# Side-chain swaps in an antibody Fv against fructose-1,6-bisphosphatase

The target is fructose-1,6-bisphosphatase from Pseudomonadota, possibly a single domain: MRFHAQVHDENNKAVFECHVIADNSGLAREKIKKYLREHNREQEAKMLISLVEYREDIETKLLVIE

The starting Fv, with heavy (HC) and light (LC) chains each numbered sequentially: VH: QVQLQESGPGLVKPSETLSLTCTVSGGSINSDKYAWGWIRQPPGKGLEWIGSIFYSGTTYYNPSLKSRVTISVDTSKNQFSLKMNSMTAADTAVYYCARGPISYDYDRGLYFPTGLAYWGQGTLVTVSS VL: QSALTQPPSVSGAPGQRVAISCTGSSANIGAVQYIHWYQQLPRTAPKLLIYGENGRLSGVPDRFSGSQSGTSASLVITGLQPEDEADYFCQSYYIRSGTWVFGTGTKVTVL

Modelled complex:
Amino acid sequence: MRFHAQVHDENNKAVFECHVIADNSGLAREKIKKYLREHNREQEAKMLISLVEYREDIETKLLVIE
Amino acid sequence: QVQLQESGPGLVKPSETLSLTCTVSGGSINSDKYAWGWIRQPPGKGLEWIGSIFYSGTTYYNPSLKSRVTISVDTSKNQFSLKMNSMTAADTAVYYCARGPISYDYDRGLYFPTGLAYWGQGTLVTVSS
Amino acid sequence: QSALTQPPSVSGAPGQRVAISCTGSSANIGAVQYIHWYQQLPRTAPKLLIYGENGRLSGVPDRFSGSQSGTSASLVITGLQPEDEADYFCQSYYIRSGTWVFGTGTKVTVL
Repeated sequence: MRFHAQVHDENNKAVFECHVIADNSGLAREKIKKYLREHNREQEAKMLISLVEYREDIETKLLVIE
Repeated sequence: QVQLQESGPGLVKPSETLSLTCTVSGGSINSDKYAWGWIRQPPGKGLEWIGSIFYSGTTYYNPSLKSRVTISVDTSKNQFSLKMNSMTAADTAVYYCARGPISYDYDRGLYFPTGLAYWGQGTLVTVSS
Repeated sequence: QSALTQPPSVSGAPGQRVAISCTGSSANIGAVQYIHWYQQLPRTAPKLLIYGENGRLSGVPDRFSGSQSGTSASLVITGLQPEDEADYFCQSYYIRSGTWVFGTGTKVTVL
């Protein structure tokens, strides 16, 4: 499944946005958190993740976490 | 690839009913993946959402238009339609149909249509005697 | 009840930066996180430009970017080109009423 994800701070500001390929939403969240930790963005890895299935067939230029 | 095409009369007399049809090709209208909408744009003005219909048959309408609008689906023809009663000169506009993919928000537990990547080319409807 | 508010027009010379704001009430934007951007060339249908905050669609130049914070969103065009002269609309969805909400629209003029 392809997910569209936004990470939001306490002020509801979108601070990270990506697509994620994962079998379910739980795995998608773990892949996002792992990516953020590996890129020295540990505070964002603890923030709220808004996760939505991406159902369009048009490609975006967003980072894709596989 | 999916394509949408509006069809219907370009001229409607005041007080009469507008009937438009959107024909969908390259995809099925009988799907729980998409909502289907009608949007209009008066010449030189902004976009106004008229209403939308979901696979379930559930419809939503712009409150300012709700009393005179009906949206329906014909799955056998792969079409959805707009009926708008009591047309006036203020209803002169380009009318578009569009597809809204329905996504699940895993944080709010809700389904909602998102970005409109596919639109019809639009059809001008003039209300004049 | 109300559209998302955009400035009616912005202008810039080629190569300059222009920004377009999109503002709703906290009830509208706070309920839906995703604001999308559309480009509309004369006598054509709107074209989806940015999905969500900054998800440029394939074929959209890098000079287009978006951002979203709280009650507002912004579309930025850097290195403005003559072909960017168009109308730009933001759009969101208000979940509770099932409403497709469009911005008031911004005409970008290239001087």

All structures and effects described here are a model's predictions, plausible but never measured.

## Round 1: LC Asn54Arg

Q: The backbone of LC Asn54 hydrogen-bonds to target Glu17. Is Asn54Arg likely to harm binding?

A: Yes, it is predicted to be very harmful. The variant has no dependable docking position, so contacts cannot explain why.

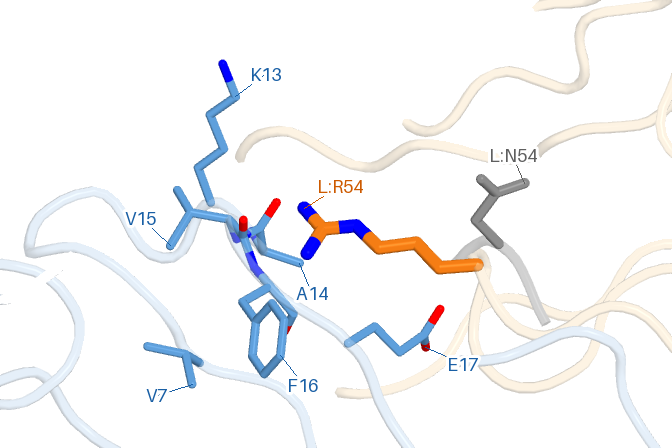
LC Asn54Arg overlaid on the parent's pose near target Ala14 and Glu17, with the old side chain gray, the new orange and target residues blue. Dashes in these pictures mark polar contacts in a single prediction; the text counts only contacts that most of the models share.

## Round 2: LC Tyr34Leu

Q: LC Tyr34 rests against target His4, Gln6 and Val52 and hydrogen-bonds to Ser50. Is Tyr34Leu predicted to bind more strongly or weakly than the parent?

A: More strongly, in the model, and it becomes the parent. Leucine keeps only the His4 contact, suggesting that a smaller nonpolar residue fits well enough to offset the lost bond.

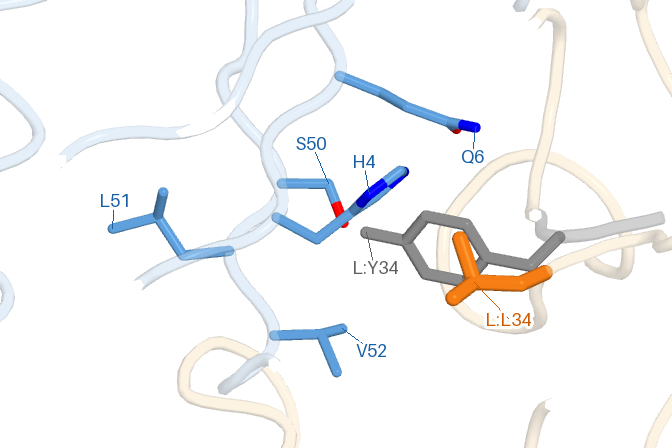
LC Tyr34Leu beside target His4, Gln6, Ser50 and Val52.

## Round 3: LC Asn54Arg

Q: In this parent, LC Asn54 still bonds to target Glu17. Would ordering Asn54Arg give me a better predicted binder?

A: No, expect a worse one. Arginine keeps that bond and adds another to the backbone of target Ala14, so the contacts leave the decline unexplained.

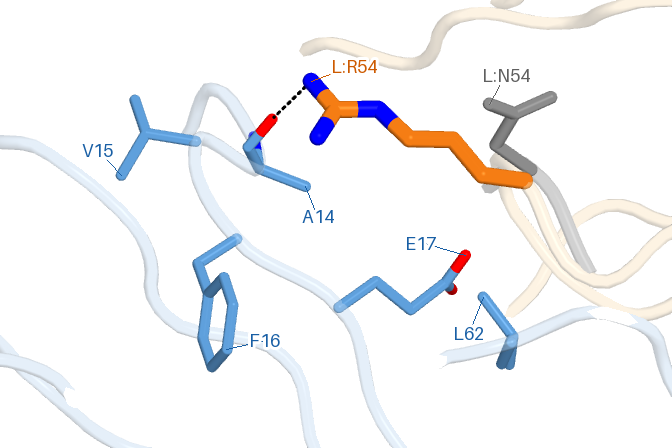
LC Asn54Arg near target Ala14, Glu17 and Leu62.

## Round 4: HC Asp105Leu

Q: HC Asp105, in CDR-H3, only grazes target Leu51 and Val52. Can Asp105Leu be expected to benefit target engagement?

A: No, it is modelled as highly detrimental. Leucine stays just as peripheral. LC Leu34 reaches target Val52, but hydrogen bonds vanish between HC Asp107 and target Leu51, and between LC Gly55 and target Glu17. Aspartate may help shape the loop.

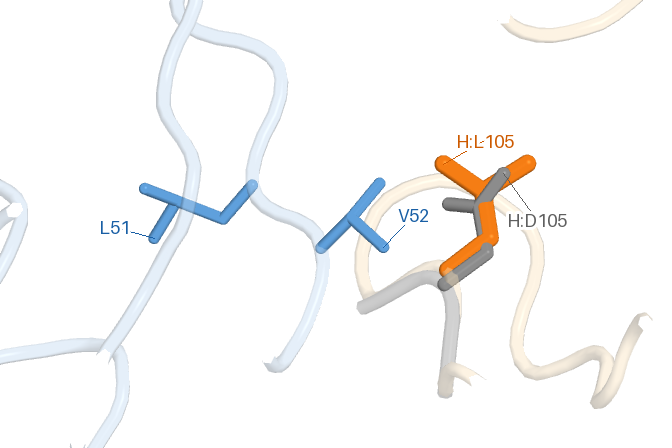
HC Asp105Leu beside target Leu51 and Val52.

## Round 5: LC Gly52Arg

Q: LC Gly52, in CDR-L2, brushes target His4, Gln6 and Glu17. Is Gly52Arg likely to hurt binding?

A: Yes, the predicted harm is large. No reliable complex emerges, probably because arginine needs room that this spot lacks.

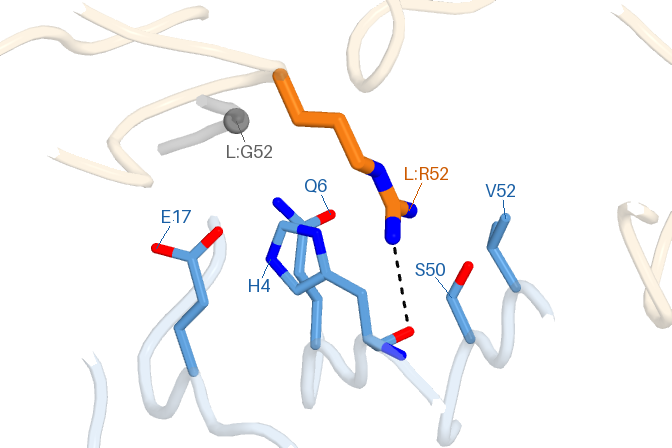
LC Gly52Arg among target His4, Gln6 and Glu17.

## Round 6: HC Tyr104His

Q: HC Tyr104 pairs backbone to backbone with target Glu53. Does Tyr104His model as a stronger or weaker binder than the parent?

A: Weaker, by prediction. The backbone bond survives, but HC Tyr106 stops packing against target Leu51. The larger ring may help position that neighbour.

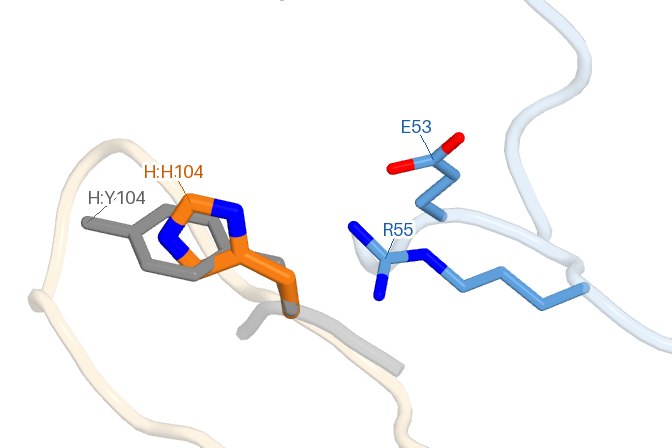
HC Tyr104His near target Glu53 and Arg55.

## Round 7: LC Gly52Gln

Q: LC Gly52 skims target His4, Gln6 and Glu17. Should I expect a better binder if I order Gly52Gln?

A: No, expect a far worse one. As with arginine, the docking is uncertain, so crowding seems a likelier cause than charge.

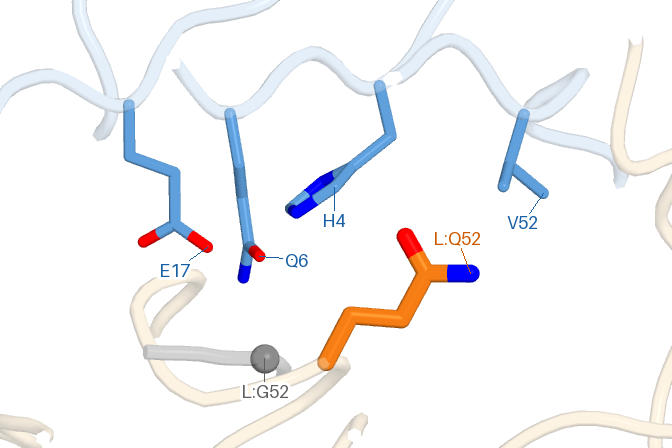
LC Gly52Gln overlaid on the parent's pose, near target His4, Gln6 and Glu17.

## Round 8: LC Leu57Trp

Q: LC Leu57 nestles against target Ile58. Is Leu57Trp predicted to help engagement?

A: No, it is computed to be strongly detrimental. The Fv finds no convincing placement, perhaps because the bulky indole disrupts a snug aliphatic contact.

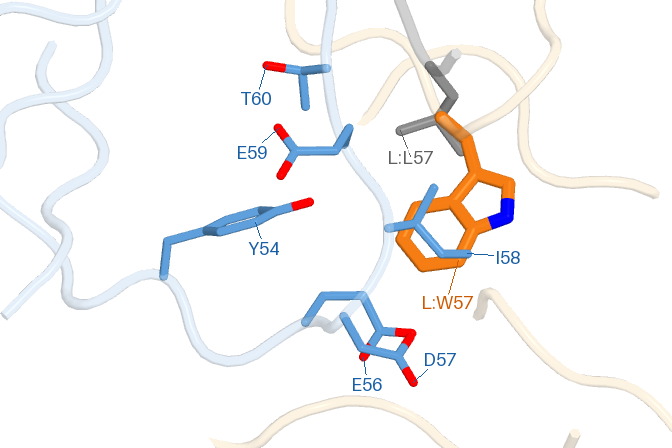
LC Leu57Trp overlaid on the parent's pose, near target Tyr54 and Ile58.

## Round 9: LC Leu57Tyr

Q: Is Leu57Tyr, at that same LC contact with target Ile58, likely to damage binding?

A: Yes, severely, the model predicts. The placement is again unreliable, suggesting that even a single ring fits poorly.

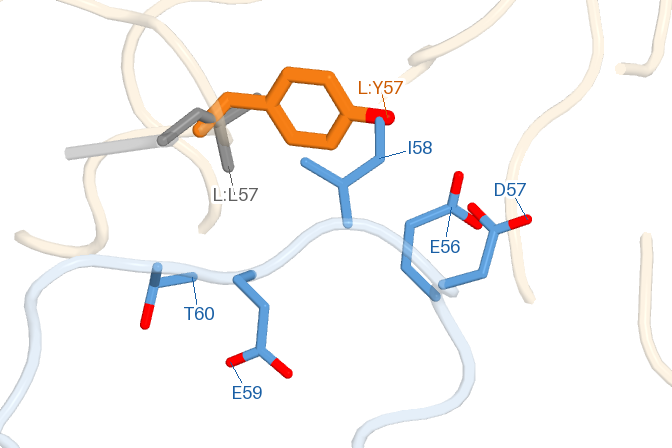
LC Leu57Tyr overlaid on the parent's pose, near target Ile58 and Glu59.

## Round 10: LC Glu53Lys

Q: LC Glu53 touches target Ala14, and its backbone bonds to target Glu17, whose negative charge lies near its own. Is Glu53Lys a stronger or weaker predicted binder?

A: Neither: it models about on par with the parent, which stays. Lysine keeps both contacts and packs against target Glu17, while HC Tyr118 loses target Glu56. Reversing the charge apparently isn't enough.

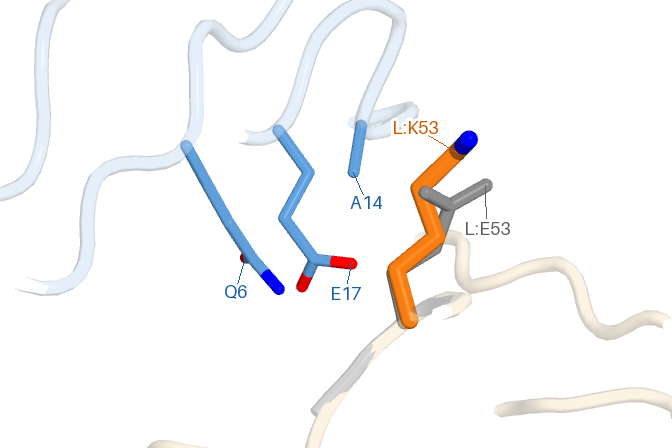
LC Glu53Lys beside target Gln6, Ala14 and Glu17.

## Round 11: LC Leu57Phe

Q: LC Leu57 leans on target Ile58. Would ordering Leu57Phe get me a better modelled binder?

A: No, a far worse one is predicted, with no trustworthy docking. All three aromatics fare badly, which points to ring shape or bulk more than polarity.

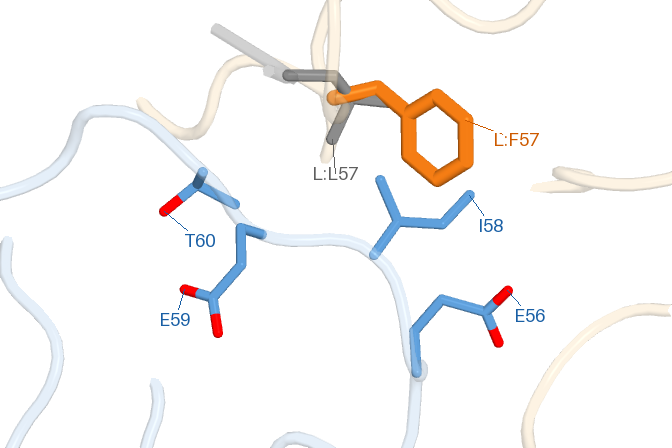
LC Leu57Phe overlaid on the parent's pose, near target Ile58 and Thr60.

## Round 12: LC Tyr51Leu

Q: Framework residue LC Tyr51 lies against target His4 and Tyr54. Can Tyr51Leu be considered beneficial for predicted engagement?

A: No, it is modelled as very detrimental. Leucine keeps both partners and HC Asp32 gains a hydrogen bond to target Arg55, but LC Gly55 loses its bond to target Glu17. A flat ring may suit the two aromatic partners better.

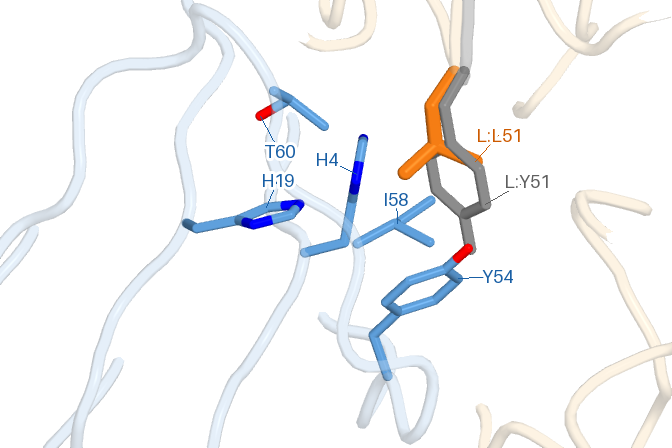
LC Tyr51Leu among target His4, Tyr54 and Ile58.

## Round 13: LC Glu53Asn

Q: LC Glu53 contacts target Ala14 and the like-charged Glu17. Is Glu53Asn likely to impair binding?

A: No, it is predicted to help, and is carried forward. Asparagine keeps only the backbone bond to Glu17. LC Gln33, Leu34 and Gly70 gain contacts with target His8, Val52 and Asn11 respectively, while HC Tyr118 loses target Glu56 and LC Gly55 loses target Glu17. Since lysine also removes the repulsion without helping, being short and neutral may be what matters.

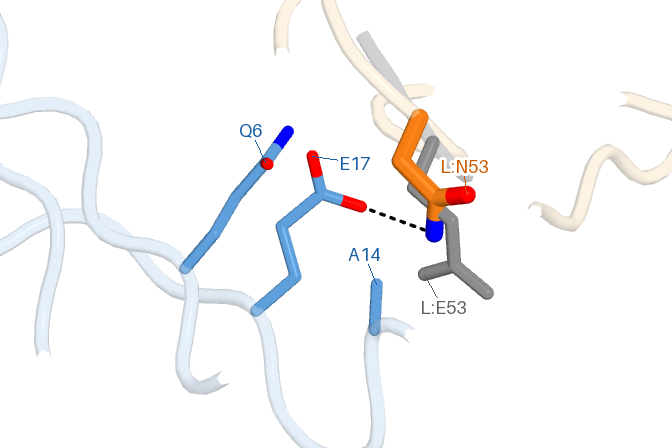
LC Glu53Asn beside target Gln6, Ala14 and Glu17.

## Round 14: HC Asp105Leu

Q: HC Asp105 still scarcely reaches target Leu51 and Val52. Is Asp105Leu predicted to be stronger or weaker than this parent?

A: Much weaker, in the model. Leucine adds no packing and the Fv shifts. Among other changes, HC Asp107 trades its hydrogen bond to target Leu51 for one to Ser50, and HC Tyr118 loses its bond to target Asp57. Again, aspartate's role looks indirect.

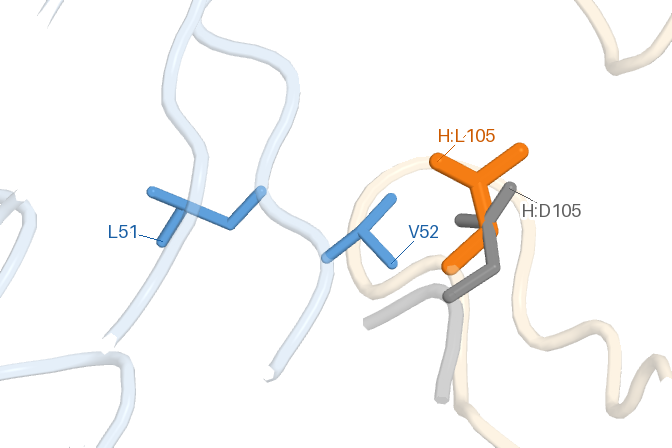
HC Asp105Leu near target Leu51 and Val52.

## Round 15: LC Arg56Ser

Q: LC Arg56 lies against target Lys61, their backbones hydrogen-bonded. Would ordering Arg56Ser give me a better predicted binder?

A: Yes, expect a better one, and it becomes the parent. The backbone bond holds, and target Lys61 gains a hydrogen bond with LC Val60 and a salt bridge with LC Asp62, though LC Gly70 releases target Asn11. Removing a long, positive neighbour plausibly lets the lysine settle in.

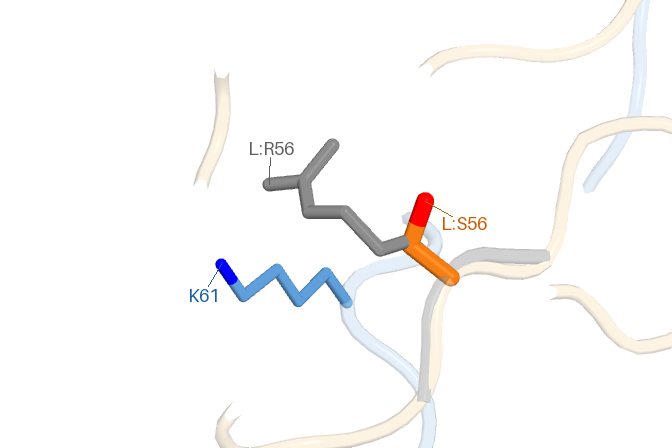
LC Arg56Ser beside target Lys61.

## Round 16: LC Gln33Asn

Q: LC Gln33 touches target His8 and hydrogen-bonds to target Asn12. Can Gln33Asn be expected to aid engagement?

A: No, it is predicted to be inconsequential, and the parent stays. The shorter amide loses both contacts, while LC Gly70 regains its backbone bond with target Asn11, perhaps compensating.

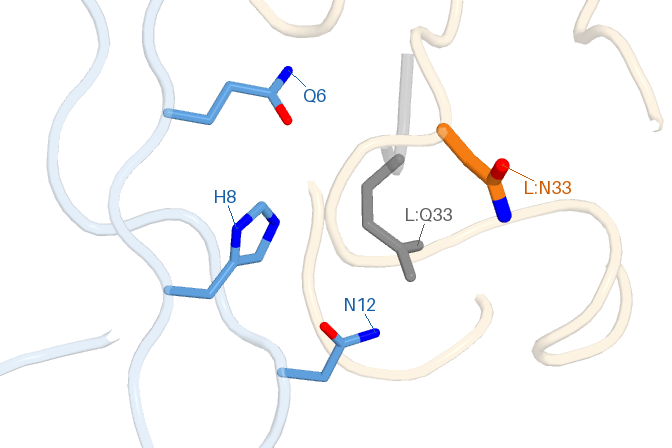
LC Gln33Asn near target Gln6, His8 and Asn12.

## Round 17: HC Gly115Ser

Q: HC Gly115 lightly touches target Glu56. Is Gly115Ser likely to harm binding?

A: Yes, a large loss is predicted. Serine makes no lasting contact and the Fv moves. CDR-H3 finds some new contacts, but HC Ile102 and Ser103 lose their hydrogen bonds to target Arg55 and Glu53. The loop may need glycine's small size or flexibility.

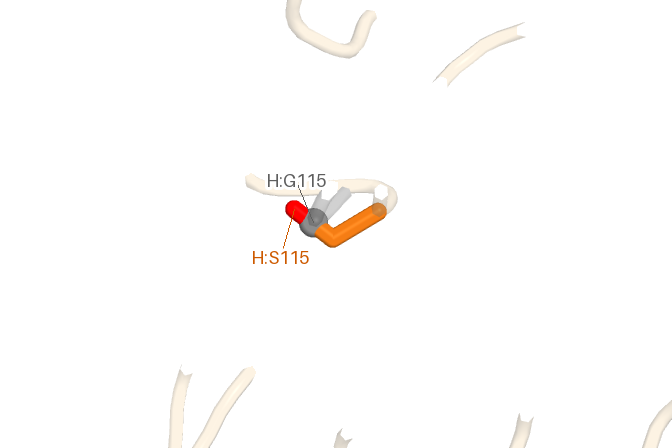
HC Gly115Ser with the parent overlaid on the new pose, and no target residue near enough to draw.

## Round 18: LC Leu34Val

Q: LC Leu34 now sits against target Val52. Does Leu34Val model as stronger or weaker than the parent?

A: Far weaker, by prediction. Valine has no stable target contact, and LC Gln68 loses its hydrogen bond to target His8. The side chain is probably too short.

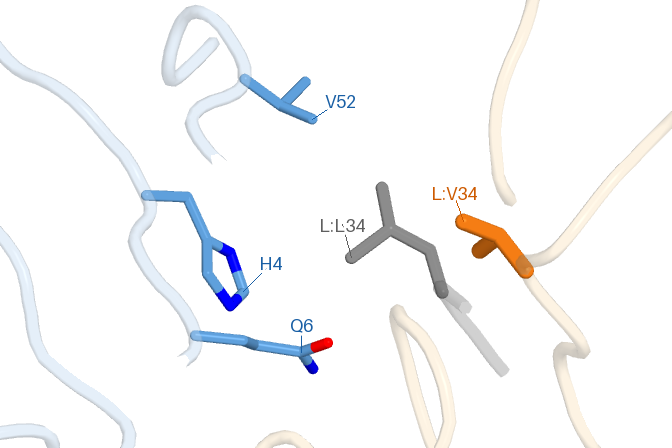
LC Leu34Val near target His4, Gln6 and Val52.

## The resulting design

The best design carries LC Tyr34Leu + Glu53Asn + Arg56Ser and is predicted to bind far better than the start.

Its sequence: VH: QVQLQESGPGLVKPSETLSLTCTVSGGSINSDKYAWGWIRQPPGKGLEWIGSIFYSGTTYYNPSLKSRVTISVDTSKNQFSLKMNSMTAADTAVYYCARGPISYDYDRGLYFPTGLAYWGQGTLVTVSS VL: QSALTQPPSVSGAPGQRVAISCTGSSANIGAVQLIHWYQQLPRTAPKLLIYGNNGSLSGVPDRFSGSQSGTSASLVITGLQPEDEADYFCQSYYIRSGTWVFGTGTKVTVL

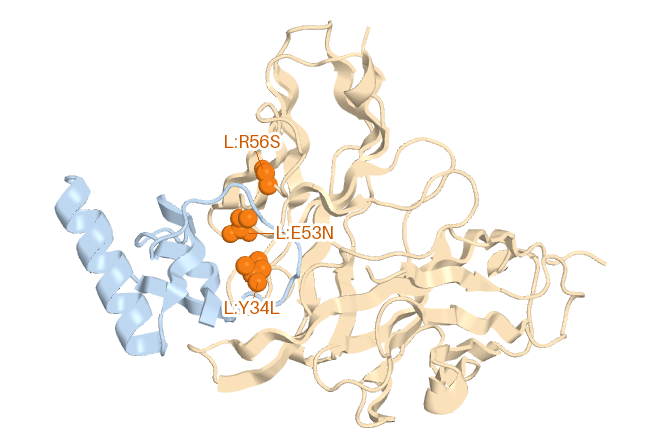
The whole final complex, with the target pale blue, the binder pale orange and the changed side chains as orange spheres.

## What this target wants

The predictions favor extensive backbone hydrogen bonding. CDR-H3 runs along target Leu51 to Arg55, while LC Ser56, Ser58, Gln68 and Gly70 pair with target Lys61, Glu59, Ala14 and Asn12 respectively. Aromatics supply packing: HC Tyr106 on target Phe3 and Leu51, HC Phe112 on target Val52, HC Tyr118 on target Ile58, and LC Tyr51 on target His4 and Tyr54. HC Asp107 and LC Asp62 form salt bridges with target Arg29 and Lys61.

Among the residues tried, the model prefers leucine at LC 34 and 57, and short, neutral polar side chains at LC 53, 54 and 56. It also favors keeping tyrosine at LC 51 and HC 104. It disfavors aromatics at LC 57, valine at LC 34 and arginine at LC 54. Sparse contact does not mean spare room: LC Gly52, HC Asp105 and HC Gly115 hardly touch the target when swapped, yet every replacement tried there is predicted to cost dearly.